# Fitting an antibody Fv to the acidic face of an Arcanobacterium carrier domain

The binder covers a mostly acidic patch on a small helical protein, where aspartates and glutamates surround a short loop containing proline, alanine and a lone arginine. The target is a carrier domain-containing protein from Arcanobacterium, and the binder is an antibody Fv, a paired VH and VL. Structures and outcomes alike were computed, not measured: each reported effect rests on how a structure prediction model rated the interface, so whether any of these designs really binds is unknown.

Target sequence: MDNTDPRDLALAQIRVALDDIAPEINDDEIVPDARLVDDLGLDEVSVWALVTNVEMISKKHVADSAIHALSSVEDLMVLIMDEPATSQEDDAQDLASAAADLASLFNR

Starting binder, VH and VL: VH: QVQLVQSGAELKKPGASVKLSCKASGYTFTDYRMSWVKQATGQGLEWIGEIVPKYDETYYNEKFKGRATLTADKSTSTAYMELRSLRSEDSAVYFCARAEGLSPPDIWGTGTTVTVSS VL: DIQMTQSPSSLSASVGDRVTITCKASDHIKNRLAWYQQKPGQAPRLLISGASTLQTGVPSRFSGSGTGKDYTLTISSLQPEDFATYYCQQRKGTPITFGGGTKVEIK

A model of the two together, with the target as the first chain:
């Protein structure tokens, strides 16, 4: 039951991806509000590697423009939690990236 | 002028509950965790738990899990800590403190004294 | 849980003395170590984060060092306002844990 929660799944996928890139990071540190650079100690190269691994694990595409805006684990979770892929997966990924960017504007 | 204003002293009997408040001002409440720390008279510091108000996520010291409940009201920028089934060992000063992500708490409230006596 | 063993539990010192306080973790904490100062009746004040990063407004006579399991707070020349209790704190693991404290008293 809990393993089908979209947030729990996204977080688990990020943990698997991080275990490959930075196995020294505890699962206790891999929490939604953890900052990729300031808390987890990832450099720019490692952030791009993380996104690549997460794309492979989640079967989701993350647009380059969204990668530049990543700050926290949650920012990445949102990008891979988006709705199931359609037969036009590029359209779904583009909409997911746009939705993530628009999240800050939603409260207006 | 970041401030954490804590509720006033509490006098309780064993078995009762207490709910402490911590009102934040001078910063964006949802950008920070709120940590709760216990200090019994003449004793060290003991972490109770943290809440992430943005996501309503909580992390507890196992020692307090089942008796402590952390909540937050984003509309009033106020964090709460409820402690149930009070015992004399719960007599302490309770601090709230904010933390950015996994950084150590940087701004602390002045504390709320809870006295539990039979 | 990661246990933090702080020593000494108390010390007496004079103004101008160099004071050294140590904190030993039961497991490697990767410099996720903070130092706090607390005066009677007050909340703790964050002095140092990341084992060695001095917080804004903290005098430069305070310094932190260490790696792995062994960490040190140094006050290079003790001032009258430095008589307080000092705590280390780790945030590598959950729960967050504190050292038992070191009370620095005037001799």
């Amino acid at each position: 039951m809990d393993n089908t929660d979209p947030r729990d799944l996204a977080l688990a996928q990020i943990r698997v991806a991080l275990d490959d890139i930075a196995p020294e990071i505890n699962d206790d540190e891999i929490v939604p509000d953890a900052r990729l650079v300031d808390d987890l100690g990832l450099d720019e190269v490692s952030v791009w590697a993380l996104v690549t691994n997460v794309e492979m694990i989640s079967k989701k595409h993350v647009a380059d423009s969204a990668i530049h805006a990543l700050s926290s684990v949650e920012d990445l979770m949102v990008l891979i939690m988006d709705e199931p892929a359609t037969s036009q997966e590029d359209d779904a990924q583009d909409l997911a990236s746009a939705a993530a960017d628009l999240a800050s504007l939603f409260n207006r | 002028q970041v401030q954490l204003v804590q509720s006033g002293a509490e006098l309780k009997k064993p078995g009762a509950s207490v709910k402490l408040s911590c009102k934040a001002s001078g910063y964006t409440f949802t950008d920070y965790r709120m940590s709760w720390v216990k200090q019994a008279t003449g004793q060290g510091l003991e972490w109770i738990g943290e809440i992430v108000p943005k996501y309503d996520e909580t992390y507890y010291n196992e020692k307090f899990k089942g008796r402590a409940t952390l909540t937050a009201d984003k509309s009033t920028s106020t964090a709460y800590m409820e402690l149930r089934s009070l015992r004399s060992e719960d007599s302490a000063v309770y601090f709230c403190a904010r933390a950015e992500g996994l950084s150590p708490p940087d701004i602390w409230g002045t504390g709320t004294t809870v006295t539990v006596s039979s | 849980d990661i246990q933090m063993t702080q020593s000494p539990s108390s010390l007496s010192a004079s103004v101008g003395d160099r004071v050294t306080i140590t904190c030993k973790a039961s497991d490697h904490i990767k410099n996720r170590l903070a130092w706090y100062q607390q005066k009677p009746g007050q909340a703790p004040r964050l002095l140092i984060s990341g084992a060695s990063t001095l917080q804004t407004g903290v005098p430069s006579r305070f310094s932190g060092s260490g790696t792995g399991k062994d960490y040190t707070l140094t006050i290079s020349s003790l001032q009258p306002e430095d008589f307080a209790t000092y705590y280390c704190q780790q945030r590598k693991g959950t729960p967050i844990t504190f050292g038992g404290g070191t009370k620095v008293e005037i001799k």

Residues are numbered sequentially along each chain, not by an antibody scheme. H: and L: mark the binder's heavy and light chains; residues without a prefix belong to the target.

In the starting model, the heavy chain covered the loop from V31 to R35. H:R33 paired with D33, H:E100 with R35, and H:L102 nestled against E29, A34 and D39. H:E57 reached R7, while H:Y55 lay over P32, D33 and E74. On the light chain, L:R32 and L:K92 both formed salt bridges with E29.

## 1. H:L102R

With H:L102R, the binder was predicted to bind much less tightly, so the starting design remained the running best. H:L102 sits in CDR-H3, where its side chain packed against E29, A34 and D39 and its backbone hydrogen-bonded to D39. The variant gave no trustworthy pose, so arginine's own contacts are unknown. Nearby acids might have welcomed a positive charge, but the likelier reading is that a long, charged side chain suits this spot poorly.

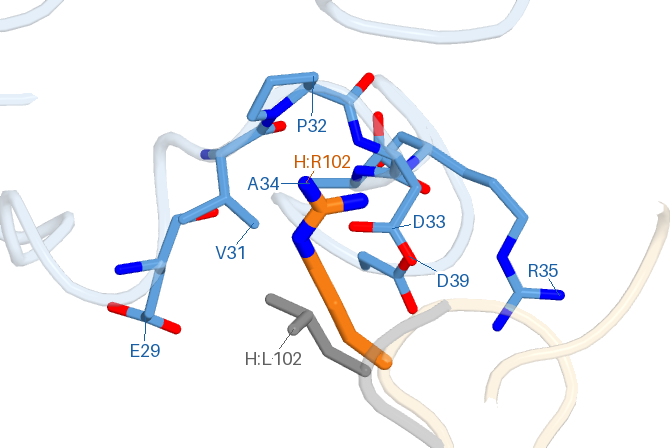
H:L102R laid onto the earlier design's pose, with the old side chain gray, the new one orange and target residues including E29, A34 and D39 blue. Here and below, any dashes link polar atoms that lie close in one sampled model; the text goes by what most predictions agree on, which may be fewer bonds.

## 2. L:T94N

As for L:T94N, the binder was predicted to end up binding about as well as before, and the mutation was not carried forward. L:T94, in CDR-L3, made only marginal contact with D28. Asparagine packed against D28 and added a hydrogen bond from its backbone, but elsewhere H:Y55 lost its packing on D33. The gain and the loss may have roughly cancelled.

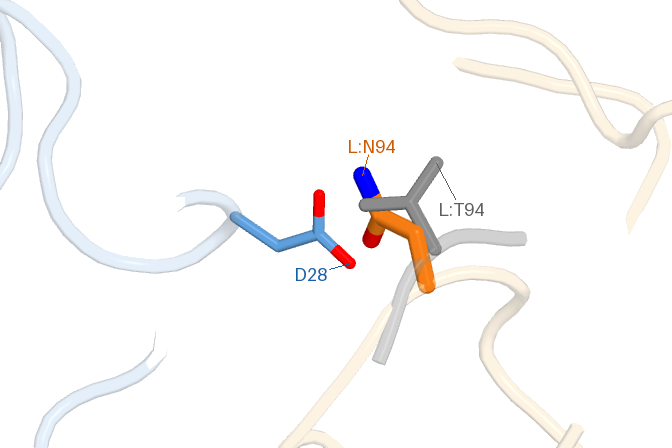
L:T94N beside target residue D28.

## 3. H:E100D

Change: H:E100D. Predicted effect on the binder's hold on the target: much looser, leaving the running best in place. H:E100, in CDR-H3, packed on R35, formed a salt bridge with it and hydrogen-bonded to it through its backbone. Aspartate keeps the negative charge but is shorter, and no reliable pose emerged. The inference is that charge alone is not enough here; reach seems to matter too.

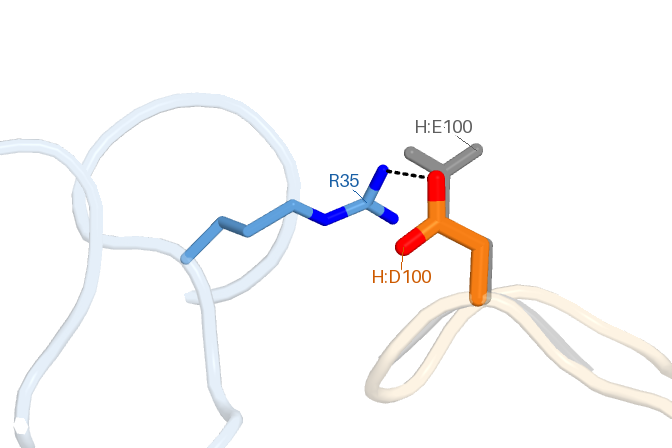
H:E100D beside target residue R35.

## 4. H:Y55W + H:L102Y

With H:Y55W + H:L102Y, the binder was expected to bind much less tightly, and neither mutation was kept. H:Y55, in CDR-H2, had packed on P32, D33 and E74; H:L102 had filled its place beside E29, A34 and D39. The model could not settle on a pose for the pair. Both new side chains are large and aromatic, so crowding is plausible, but the variant cannot say which mutation did the harm.

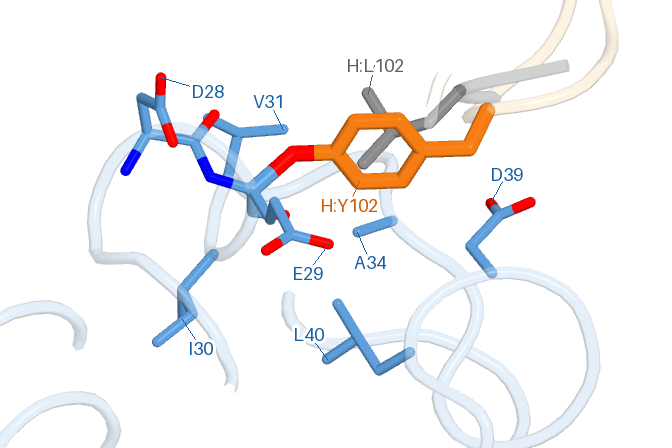
H:L102Y among target residues including E29, A34 and D39.

## 5. H:R33K + H:E100G + H:S103L

As for H:R33K + H:E100G + H:S103L, the binder was predicted to end up binding far worse, and the running best stood. In CDR-H1, H:R33 had packed on D33 and formed a salt bridge with it. In CDR-H3, H:E100 had paired with R35, and H:S103 had hydrogen-bonded to the same arginine. Glycine and leucine offer R35 neither a charge nor a polar side chain, a likely part of the loss, though the three effects cannot be separated.

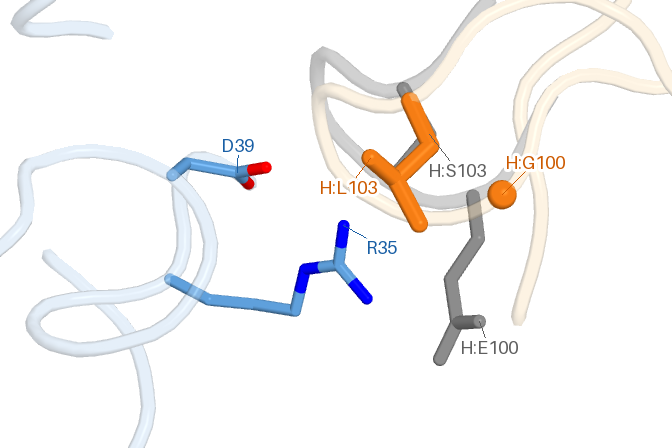
H:E100G and H:S103L laid onto the earlier design's pose near target residues R35 and D39.

## 6. H:E100W + H:S103I + L:R32Y

Change: H:E100W + H:S103I + L:R32Y. Predicted effect on the binder's hold on the target: much looser, with nothing carried forward. The two heavy-chain positions had both engaged R35. L:R32, in CDR-L1, had formed a salt bridge with E29 and hydrogen-bonded to the backbone of D39. All three replacements are uncharged, so lost charge pairing is a reasonable suspect, but with no dependable pose the blame stays shared.

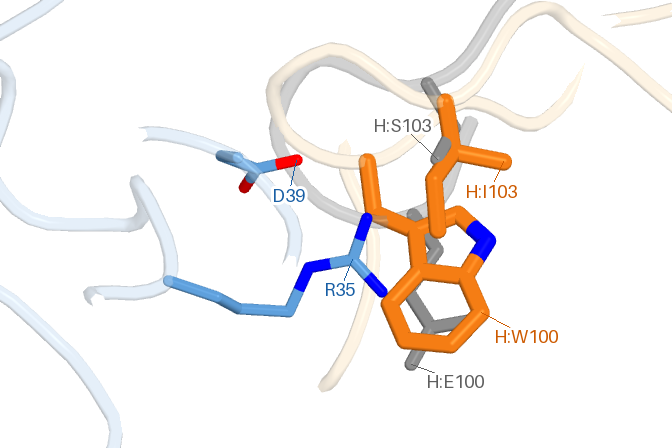
H:E100W and H:S103I laid onto the earlier design's pose near target residues R35 and D39.

## 7. H:E57F

With H:E57F, the binder was predicted to bind much less tightly than the running best, which stayed unchanged. H:E57, in CDR-H2, had formed a salt bridge with R7 and packed on P32. Phenylalanine cannot replace that charge pairing, which may account for the drop in this binding pose. The variant itself produced no confident placement, so whether the ring found other partners is unknown.

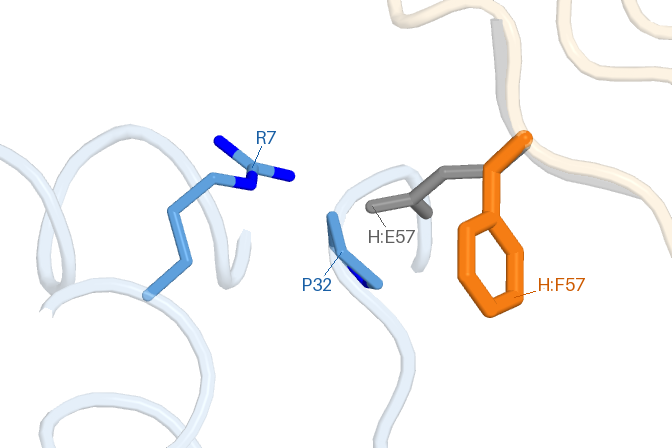
H:E57F laid onto the earlier design's pose near target residues R7 and P32.

## 8. H:Y59K + L:R32P

As for H:Y59K + L:R32P, the binder was predicted to end up binding far worse, and both mutations were dropped. H:Y59, in CDR-H2, had packed on V31, while L:R32 had held E29 and the backbone of D39. Lysine gives up an aromatic surface and proline gives up a positive charge, either of which could hurt. Their separate contributions remain unresolved, and the model offered no firm pose.

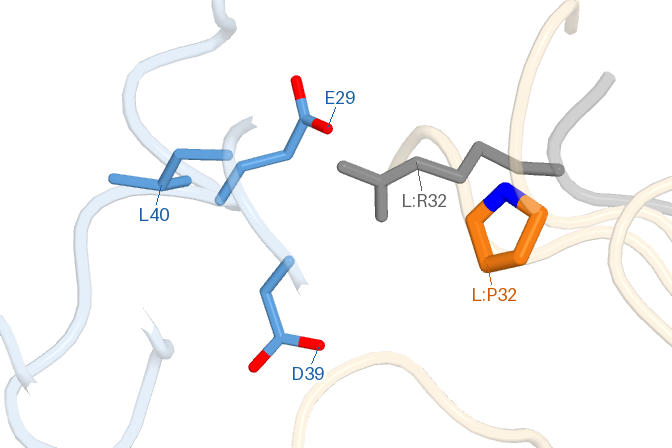
L:R32P laid onto the earlier design's pose near target residues E29, D39 and L40.

## 9. H:L102F + L:R32E

Change: H:L102F + L:R32E. Predicted effect on the binder's hold on the target: much looser, so the starting design was still the running best. Phenylalanine keeps H:L102 hydrophobic but makes it bulkier. At L:R32, glutamate reverses the charge that had paired with E29, so repulsion is a natural inference. Even so, the mutations came together, and without a credible pose neither can be singled out.

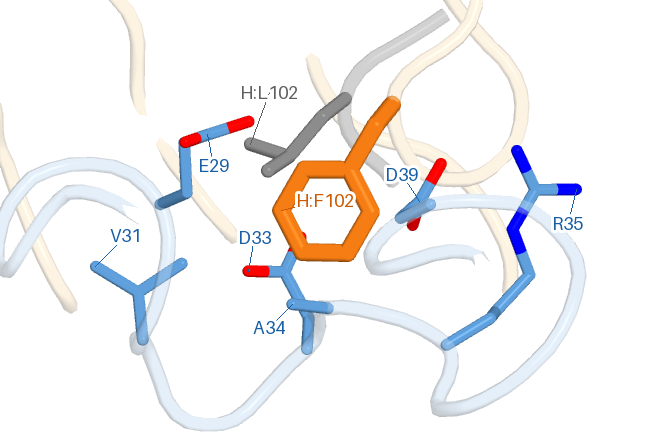
H:L102F laid onto the earlier design's pose near target residues including E29, A34 and D39.

## 10. H:V52S + H:E57F + L:T94N

With H:V52S + H:E57F + L:T94N, the binder was predicted to bind more tightly, and all three mutations were carried forward into a new running best. The whole pose shifted. H:V52, in CDR-H2, had packed on D33; H:S52 instead hydrogen-bonded to E74. H:F57 exchanged the old salt bridge with R7 for packing on R7, E74, V78 and M81, while L:N94 only grazed V31 and D33.

Elsewhere, H:K54 gained a salt bridge with D75 and H:Y55 a hydrogen bond to the same residue. In return, H:Y55 gave up its packing on P32 and D33, H:Y59 left V31, and H:E50 came close to D33, a like-charge neighbor. Phenylalanine plausibly suits the hydrophobic V78 and M81, but the credit belongs to the set.

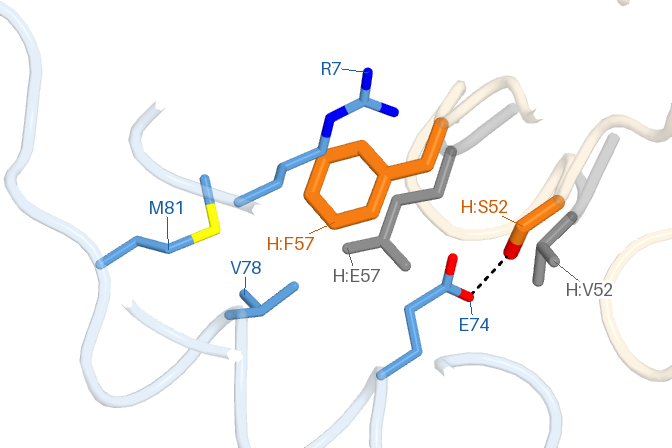
H:V52S and H:E57F, with the old binder laid onto the new pose, near target residues R7, E74, V78 and M81.

## 11. H:Y59W

As for H:Y59W, the binder was predicted to end up binding far worse than the new running best, so tyrosine stayed. After the shift in pose, H:Y59 packed on P32 and E74 and hydrogen-bonded to E74. Tryptophan is also aromatic, but it is larger and lacks tyrosine's hydroxyl, and either difference could matter. No convincing pose was available to show which.

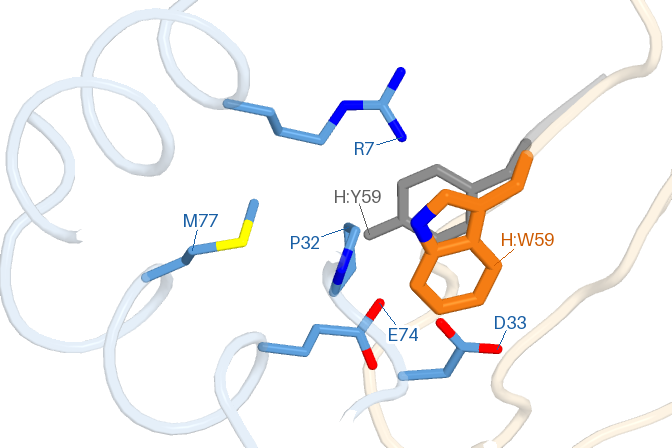
H:Y59W laid onto the earlier design's pose near target residues including P32 and E74.

## 12. H:L102Q

Change: H:L102Q. Predicted effect on the binder's hold on the target: much looser, and leucine was retained. In the running best, H:L102 packed on D33, A34 and D39 and kept its backbone hydrogen bond to D39. Glutamine is not much different in size but is polar, so the result suggests that a hydrophobic side chain matters here. The variant's own contacts could not be modelled with confidence.

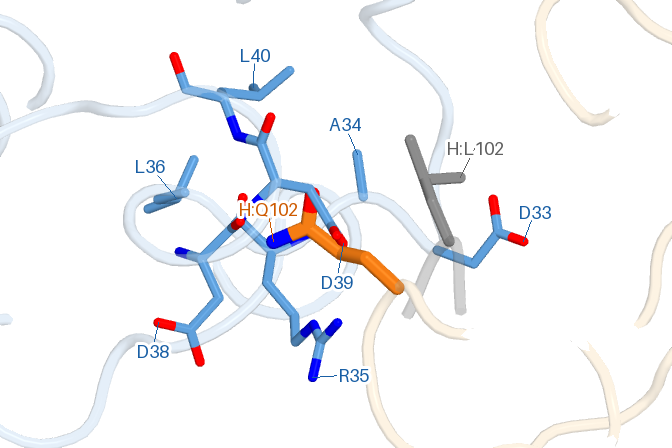
H:L102Q laid onto the earlier design's pose near target residues including D33, A34 and D39.

## 13. H:Y59F

With H:Y59F, the binder was expected to bind much less tightly, leaving the running best as it was. This mutation keeps the aromatic ring and removes only the hydroxyl. Because H:Y59 had hydrogen-bonded to E74 as well as packing on it and P32, losing that polar group is the likeliest explanation, although the variant settled into no reliable pose.

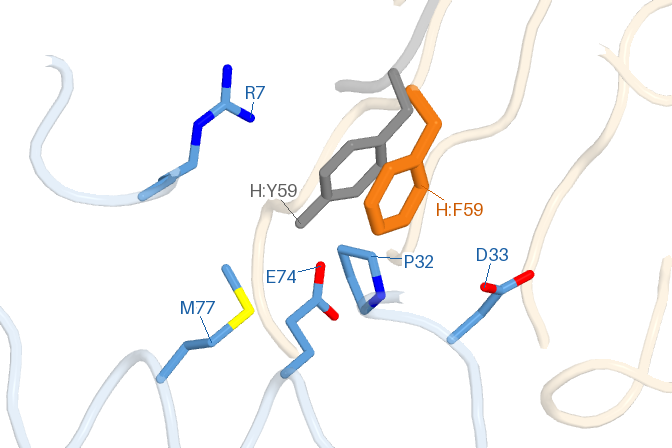
H:Y59F laid onto the earlier design's pose near target residues including P32 and E74.

## 14. H:S103N

As for H:S103N, the binder was predicted to end up binding far worse, and serine was kept. H:S103 sits in CDR-H3 and hydrogen-bonded to R35. Asparagine is polar too, but bulkier, so limited room is a possible reason. The lack of a confident pose leaves that untested.

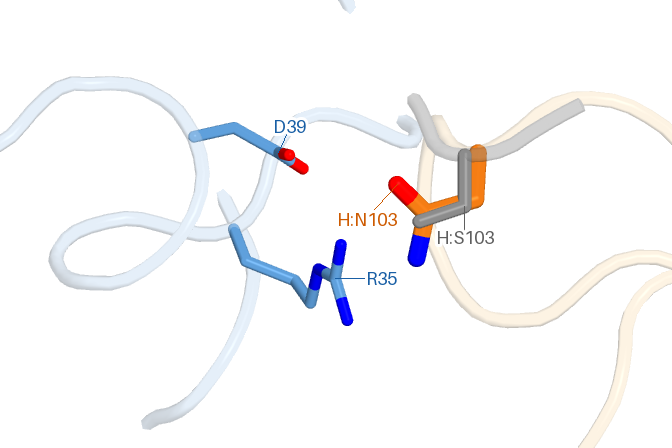
H:S103N laid onto the earlier design's pose near target residues R35 and D39.

## 15. L:R32W + L:R91H

Change: L:R32W + L:R91H. Predicted effect on the binder's hold on the target: much looser, so neither mutation advanced. L:R32 had paired with E29 and hydrogen-bonded to the backbone of D39; L:R91, in CDR-L3, had formed a salt bridge with D33. Weakening positive charge against these acids probably costs binding, but the two positions were not tested apart, and the pose was uncertain.

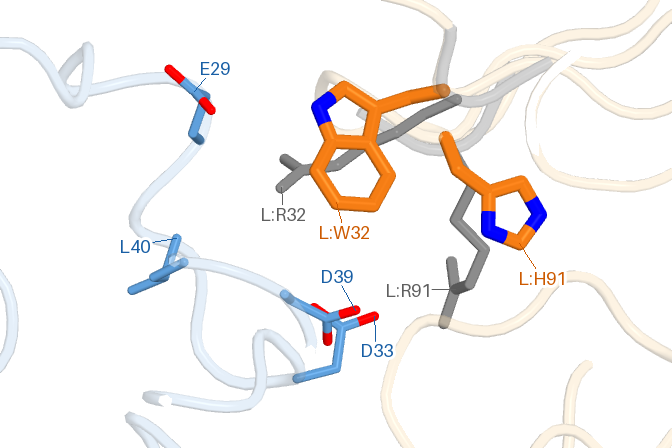
L:R32W and L:R91H laid onto the earlier design's pose near target residues E29, D33, D39 and L40.

## 16. H:A99S + H:P105F

With H:A99S + H:P105F, the binder was predicted to bind more tightly, and both mutations joined the running best. They lie in CDR-H3, yet neither position had a steady contact with the target before or after. The contacts therefore do not explain the gain. An indirect effect on the loop is possible, but nothing here demonstrates it or divides the credit.

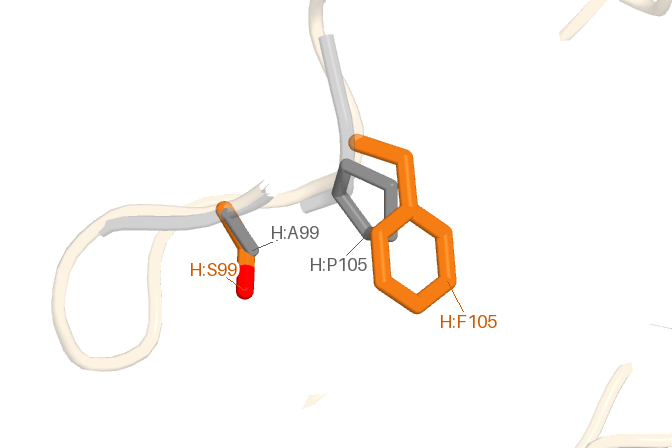
H:A99S and H:P105F, with no target residue close enough to be drawn.

## 17. H:D56G

As for H:D56G, the binder was predicted to end up binding about as well as before, and the mutation was not carried forward. H:D56, in CDR-H2, had only a fleeting contact with R108, which glycine lost. That small a contact was probably worth little, despite the opposite charges.

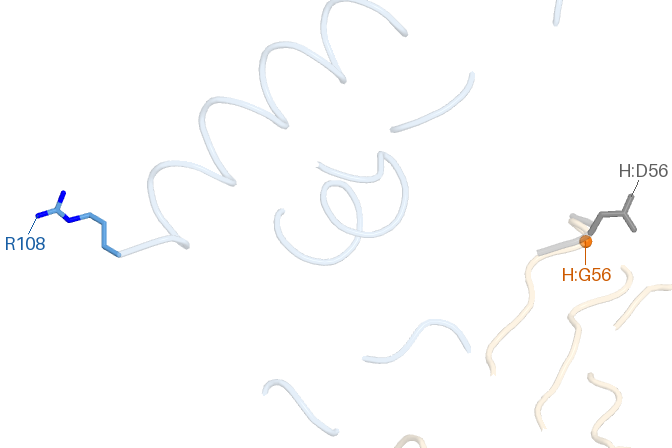
H:D56G beside target residue R108.

## 18. H:P53T

Change: H:P53T. Predicted effect on the binder's hold on the target: tighter, and threonine was carried forward. This CDR-H2 position touched the target steadily neither as proline nor as threonine, so the contacts leave the improvement unexplained.

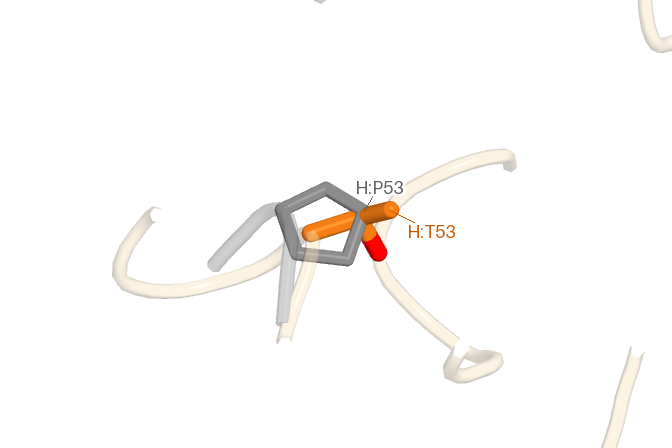
H:P53T, with no target residue close enough to be drawn.

## The final design

The last variant was the overall best, predicted to bind far better than the starting design. It carries H:V52S, H:P53T, H:E57F, H:A99S, H:P105F and L:T94N, and its interface was modelled with confidence.

Final binder, VH and VL: VH: QVQLVQSGAELKKPGASVKLSCKASGYTFTDYRMSWVKQATGQGLEWIGEISTKYDFTYYNEKFKGRATLTADKSTSTAYMELRSLRSEDSAVYFCARSEGLSPFDIWGTGTTVTVSS VL: DIQMTQSPSSLSASVGDRVTITCKASDHIKNRLAWYQQKPGQAPRLLISGASTLQTGVPSRFSGSGTGKDYTLTISSLQPEDFATYYCQQRKGNPITFGGGTKVEIK

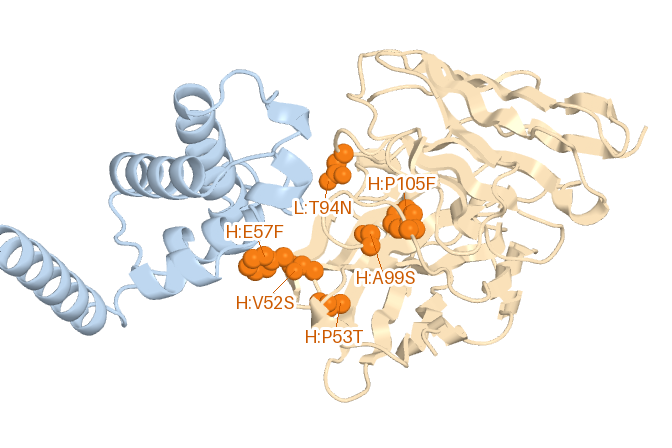
The whole final complex, with the target pale blue, the binder pale orange and the side chains that differ from the start shown as orange spheres.

## What this target wants from a binder

The predictions favor a CDR-H3 that keeps three residues. H:L102 should stay leucine: arginine and glutamine each fared far worse alone, and the tyrosine and phenylalanine variants, though paired with other mutations, offered no encouragement. H:E100 should stay glutamate to meet R35, since even aspartate lost heavily. H:S103 should stay a small polar residue beside that arginine; asparagine was too much of a change.

In CDR-H2, the predictions favor tyrosine at H:59, with both its ring and its hydroxyl, against P32 and E74. Phenylalanine at H:57 is favored only in context: it did badly alone in the original pose, but well alongside H:S52 and L:N94, where it met V78 and M81. H:K54 suits D75, though it was never varied.

Positive charge fits the acidic surroundings. H:R33 pairs with E74 in the final model, L:R32 and L:K30 with E29, L:R91 with D33 and L:K92 with D28. Every replacement of L:R32 did badly, but always in company, so its importance is likely, not isolated. The evidence for H:R33 and L:R91 is equally mixed, and the two light-chain lysines were not tested.

What to avoid, on these predictions, is trimming the acid that faces R35, putting polar or charged side chains at H:102, or judging a CDR-H2 mutation in only one pose. H:E50 near D33 and L:D27 near D28 place like charges together and remain untested places to look. Finally, the gains at H:53 and from the H:99 and H:105 pair show that positions without direct contacts can still matter to the prediction, for reasons the contacts do not reveal.